User: A phenylalanine juts from a helix in the site on FliT, a flagellar protein of Pseudoalteromonas luteoviolacea. How does this nanobody meet it?

The target: MSASLSNVEDNLTRLESLCKAGELDDAETLMVNVDIGVKQFFSDCNGEVSESQLSLLNQFNERLSQLNQYLTKQKVKVSQQLITQQGNKKKINAYKSV

The starting nanobody: QVQLQESGGGLVQAGGSLRLSCAASGTDFSIAMMGWYRQAPGKERELVAGIKANGSTSYADSVKSRFTISRDNAKNTVYLQMNSLKPEDTAVYYCAAAFLDPLFRAYWGQGTQVTVSS

Advisor: That is FliT's F42, which meets the nanobody's M33, L100 and F104. Numbering is sequential along each chain, not by an antibody scheme. All structures and binding effects here are computed, not measured.

User: Each round makes a swap in the parent, the best nanobody so far. What does A98->R do?

Advisor: A98, in CDR3, only grazes FliT's L54. Predicted affinity falls steeply, and the complex has no reliable model. A long, charged side chain probably cannot fit beside that leucine.

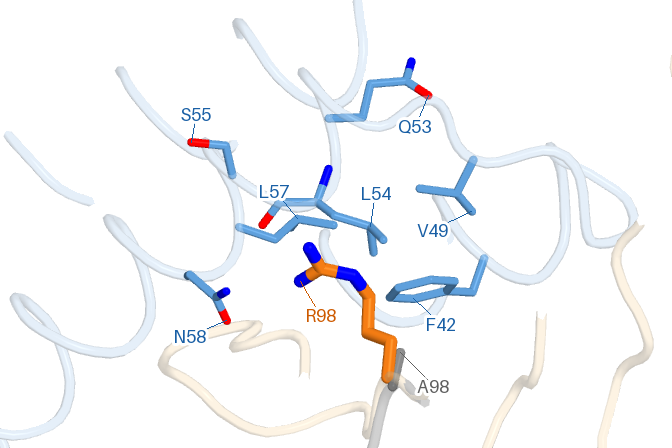
A98->R overlaid on the parent's pose near FliT's F42, V49 and L54, with the old side chain gray, the new orange and target residues blue. The close-ups each come from a single predicted structure, whose polar contacts are dashed; the text goes by what most predictions agree on, which may be fewer bonds.

User: And S58->D, in CDR2?

Advisor: S58 rests against FliT's E48. The variant is inferior by the score, with an uncertain pose. The two carboxylates may repel each other.

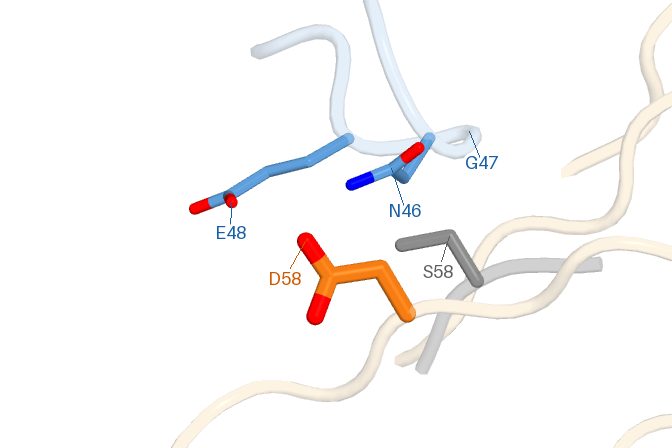
S58->D beside FliT's N46, G47 and E48.

User: What about G50->S?

Advisor: This CDR2 glycine just brushes FliT's G47. Predicted affinity rises, and the variant becomes the parent. The serine hydrogen-bonds to the backbone of G47, likely helping to anchor that target loop.

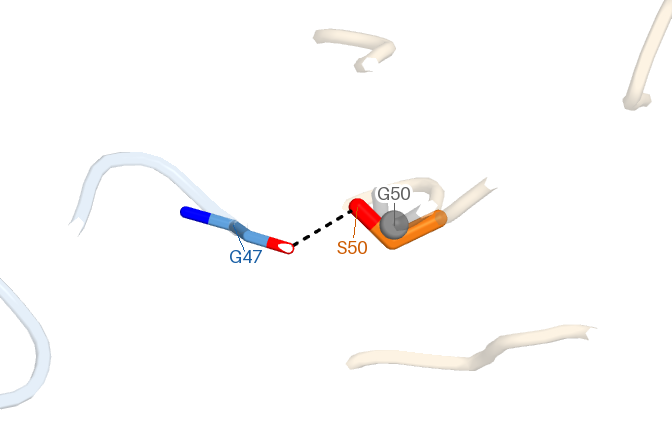
G50->S with FliT's G47.

User: How does A106->S fare?

Advisor: A106, in CDR3, lies against FliT's L54, and its backbone hydrogen-bonds to the target's N58. Serine is far inferior by the score and leaves the binding mode unresolved. A hydroxyl may suit this nonpolar contact poorly.

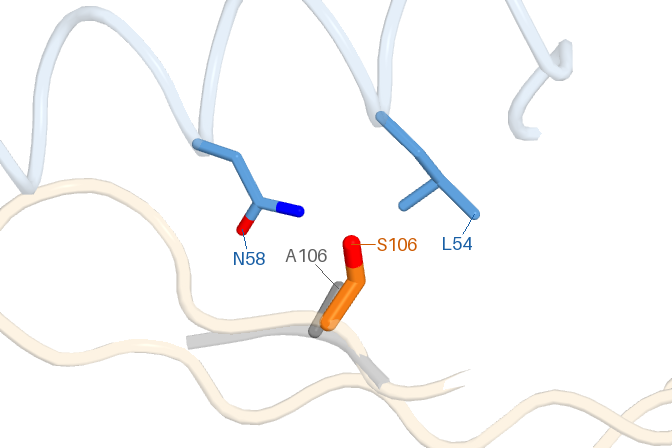
A106->S overlaid on the parent's pose, by FliT's L54 and N58.

User: What happens with F104->Y?

Advisor: In the parent, this CDR3 ring touches FliT's V38, F42, L54 and L57, and its backbone bonds to N61. Tyrosine is superior by the score and is carried forward. It hydrogen-bonds to the target's D35 and contacts V38, L57, L64 and Q85, giving up the links to F42, L54 and N61. Elsewhere, the nanobody's S58 reaches FliT's G47, L100 reaches L57, and P102 forms a backbone bond with Q85, while M33 leaves F42. Tyrosine plausibly suits a greasy groove with an acidic rim, though the rearrangement may contribute too.

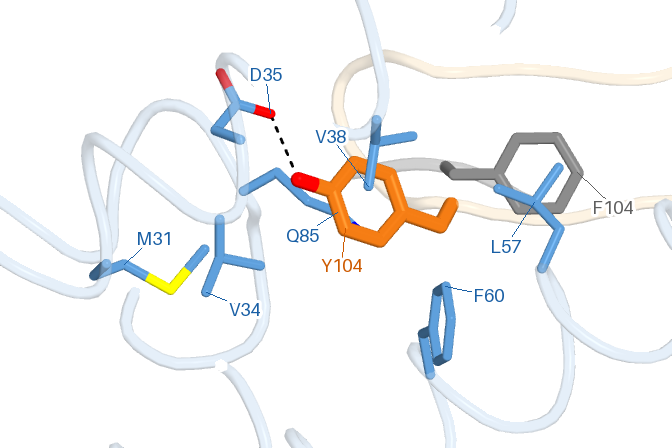
F104->Y among FliT's D35, V38, L57 and Q85.

User: And A96->W?

Advisor: A96, at the base of CDR3, has only a glancing contact with FliT's L54. Predicted affinity drops sharply, and no dependable pose emerges. There is probably no room for an indole.

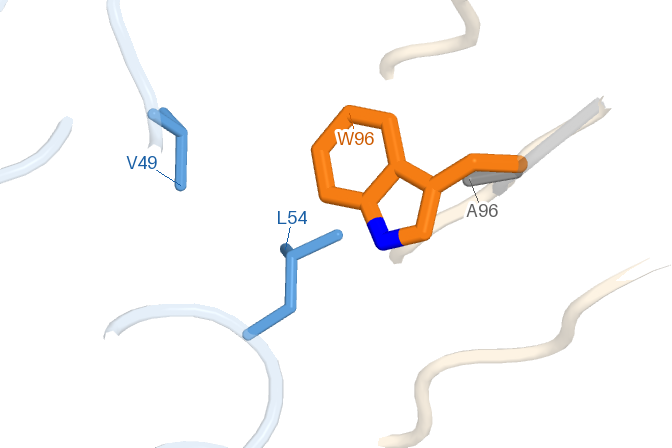
A96->W overlaid on the parent's pose, near FliT's V49 and L54.

User: What does Y104->L do?

Advisor: Y104 bonds to FliT's D35 and lies against V38, L57, L64 and Q85. Leucine is much inferior by the score, and the nanobody cannot be placed reliably. Since phenylalanine also gives a defined pose, the aromatic ring seems to matter beyond mere hydrophobicity.

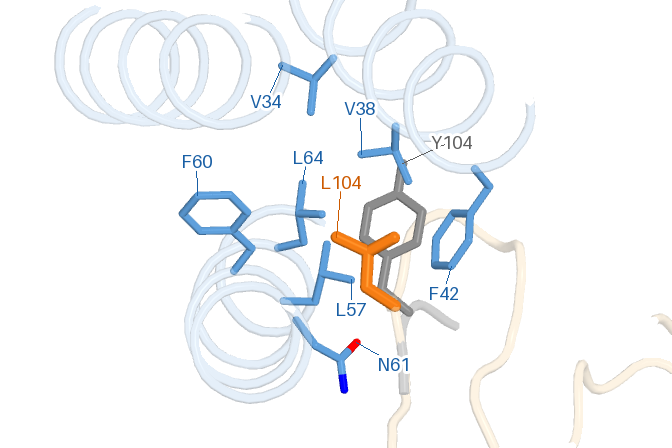
Y104->L among FliT's V38, F42, L57 and L64.

User: How about P102->L?

Advisor: P102, in CDR3, sits against FliT's T84 and shares a backbone hydrogen bond with Q85. Predicted affinity falls a long way. Leucine merely skims the target's D35 and K39, while the nanobody's L100 loses K39 and Y104 loses Q85. Proline's rigidity may hold the loop in shape.

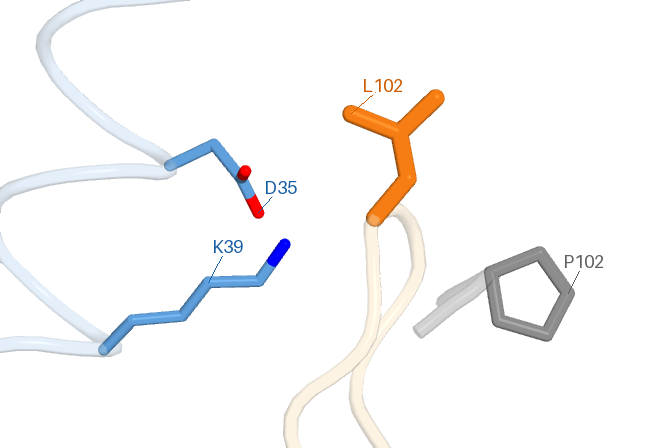
P102->L near FliT's D35 and K39, with the parent laid onto the new pose.

User: And S56->R?

Advisor: S56, in CDR2, has no lasting contact with FliT. Predicted affinity is essentially unchanged, and the parent stays. Arginine finds no partner either. The backbone bond between the nanobody's P102 and FliT's Q85 disappears, which suggests that this bond alone is not decisive.

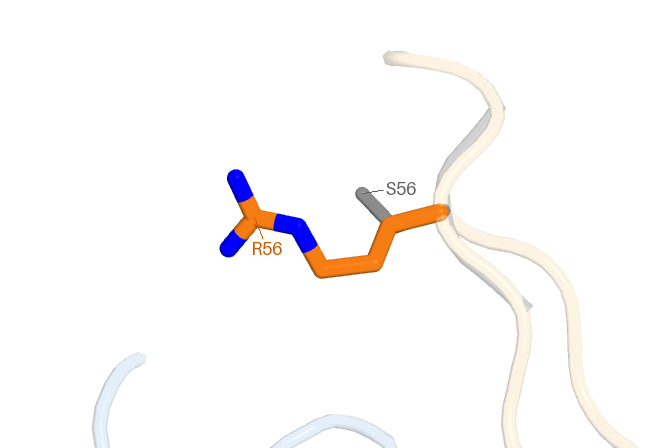
S56->R, with no target residue close enough to draw.

User: What comes of P102->F?

Advisor: It replaces the proline that meets FliT's T84 and Q85, and it is inferior by the score. Phenylalanine makes no stable contact. The nanobody's L100 and D101 both lose the target's K39, D101 giving up a salt bridge. Again, a change in loop shape is a likely cause.

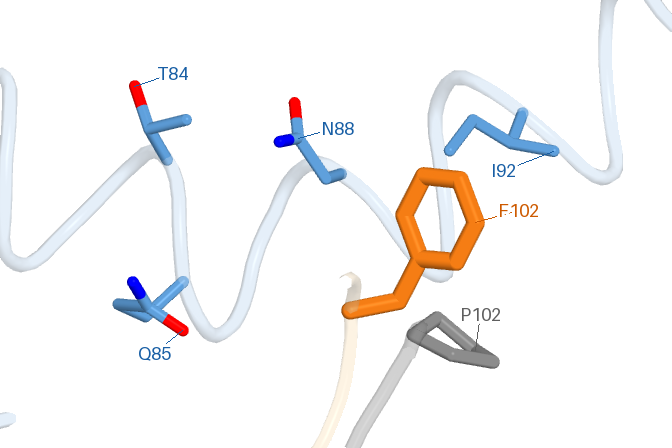
P102->F near FliT's T84, Q85, N88 and I92.

User: And P102->T?

Advisor: With threonine in that spot beside FliT's T84 and Q85, predicted affinity falls. Its backbone bonds to the target's G87 instead, and the nanobody's R105 settles against FliT's N61, but L100 and D101 again lose K39. All three replacements weaken the hold on that lysine, consistent with proline positioning its neighbours.

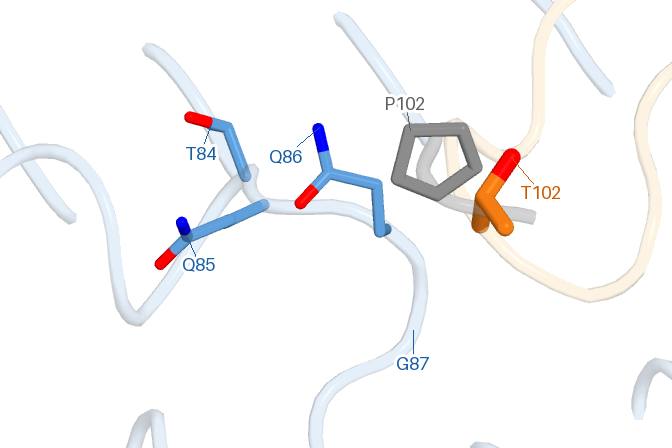
P102->T beside FliT's T84, Q85, Q86 and G87.

User: What about A96->Y?

Advisor: This is the alanine that grazes FliT's L54. By the score, tyrosine is far inferior, and its complex is poorly defined. As with tryptophan, bulk is the likely trouble.

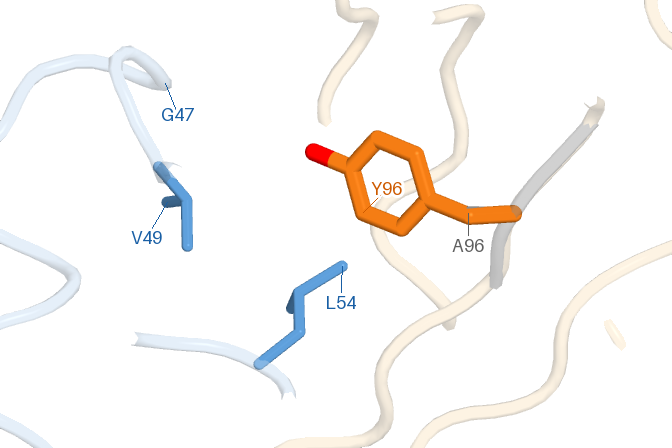
A96->Y overlaid on the parent's pose, near FliT's G47, V49 and L54.

User: How does L100->P turn out?

Advisor: L100, in CDR3, nestles against FliT's K39, F42 and L57. Predicted affinity falls. The pose shifts, leaving proline with only a faint touch on the target's I92. The nanobody's M33 and Y104 gain FliT's F42, and L103 gains L64, but the D101 salt bridge and the bonds from P102 to Q85 and Y104 to D35 are lost. Proline probably removes a hydrophobic anchor and bends the loop.

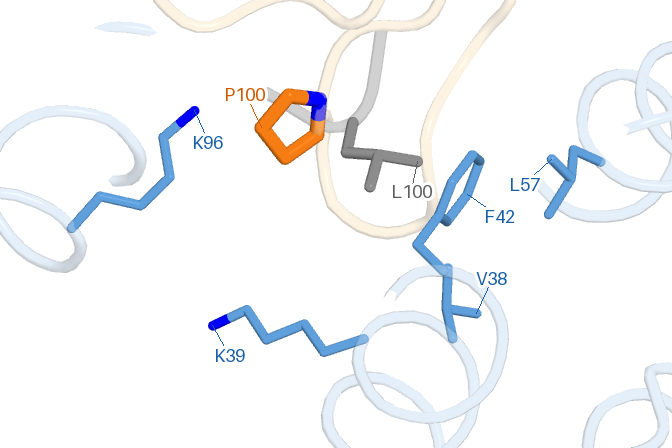
L100->P with FliT's V38, K39, F42 and L57.

User: And A106->G?

Advisor: A106 touches FliT's L54 and bonds to N58 through its backbone. The fall in predicted affinity is large, with no trustworthy pose. Taken with the serine result, this suggests that the position needs its plain methyl group, for the contact or for backbone shape.

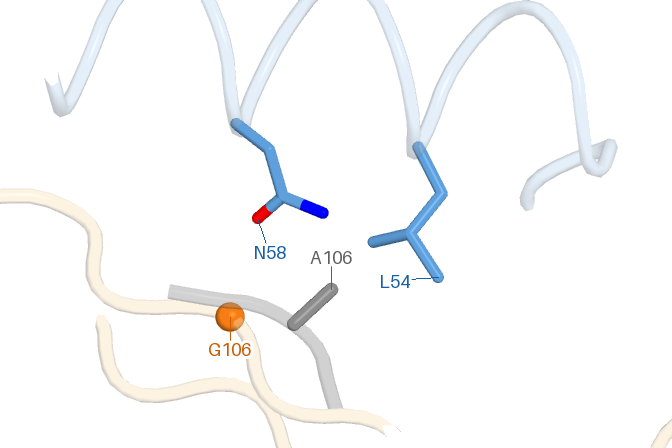
A106->G beside FliT's L54 and N58.

User: What does Y104->D give?

Advisor: The tyrosine spans FliT's V38, L57 and L64 and bonds to D35. Aspartate is greatly inferior by the score, and its placement is doubtful. Like leucine it lacks the ring, and it presumably also brings negative charge near D35.

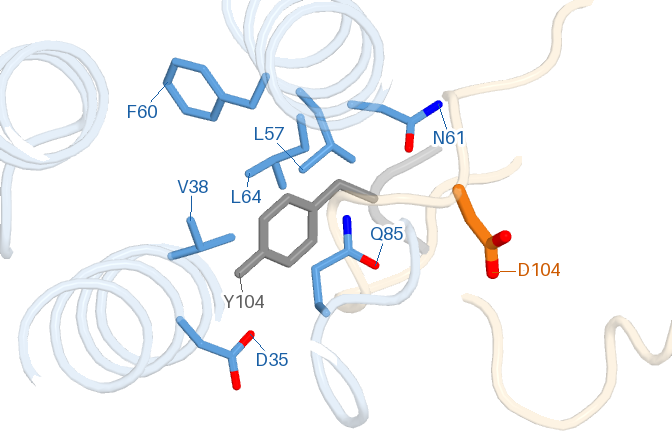
Y104->D overlaid on the parent's pose, among FliT's D35, V38, L57 and L64.

User: What about R105->A?

Advisor: R105, in CDR3, only skirts FliT's L57, N58 and N61. Predicted affinity plunges, and no settled pose is found. Such light contacts do not explain this; the arginine may support the loop itself.

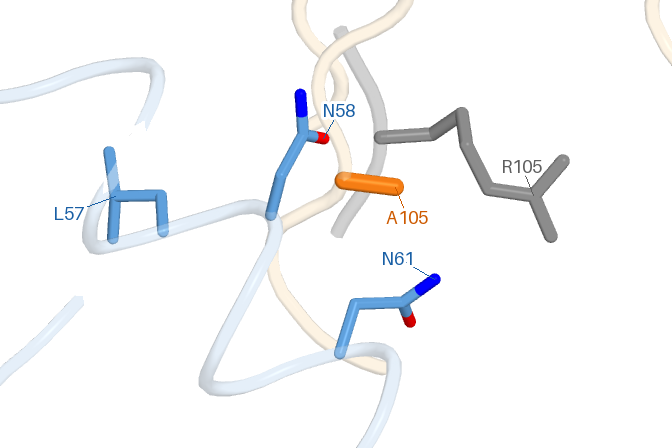
R105->A near FliT's L57, N58 and N61.

User: And M33->E?

Advisor: M33, in CDR1, leans on FliT's V49. Glutamate is far inferior by the score, with no credible model of the complex. Burying a charge against valine is probably costly.

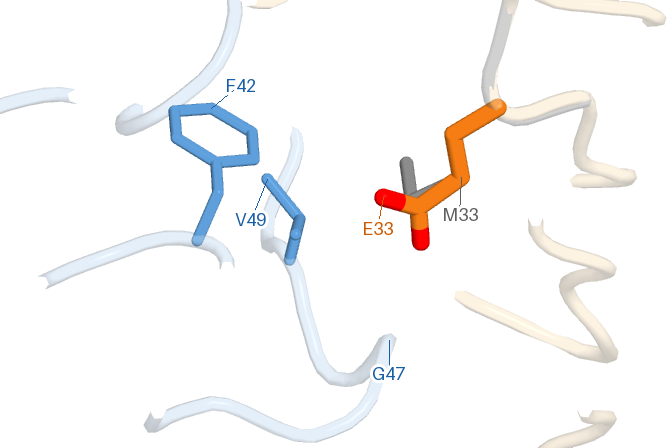
M33->E overlaid on the parent's pose, near FliT's F42, G47 and V49.

User: Which design is best overall?

Advisor: The one carrying G50->S/F104->Y. Its predicted affinity is far above that of the start, though the modelled interface is only moderately confident.

Its sequence: QVQLQESGGGLVQAGGSLRLSCAASGTDFSIAMMGWYRQAPGKERELVASIKANGSTSYADSVKSRFTISRDNAKNTVYLQMNSLKPEDTAVYYCAAAFLDPLYRAYWGQGTQVTVSS

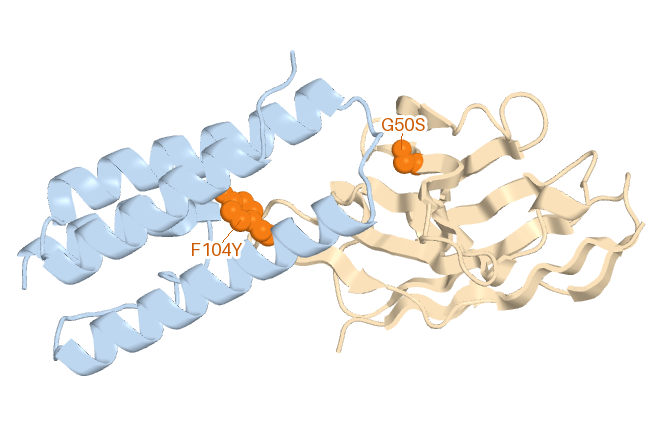
The final complex, with FliT pale blue, the nanobody pale orange and the side chains of G50->S/F104->Y as orange spheres.

User: So what does this target want from a binder?

Advisor: The predictions favor a CDR3 that fills the hydrophobic face of FliT's helices and meets its polar rim. In the nanobody, that means an aromatic at 104, preferably tyrosine to reach the target's D35, and leucine at 100 against FliT's K39, F42 and L57. They favor proline at 102, which appears to keep the nanobody's D101 paired with K39, along with arginine at 105 and alanines at 96, 98 and 106 near the target's L54.

Along FliT's loop, they favor a small hydrogen-bonding side chain at nanobody position 50, for the backbone of G47, and a nonpolar one at 33, against V49. The framework's Y37, R45, L47 and W108 cover the target's E48 to L54 stretch, though no swap tests them. Position 56 tolerates arginine without gain.

The predictions argue against bulk at nanobody positions 96 and 98, acids at 33, 58 and 104, and swaps that disturb the shape of CDR3.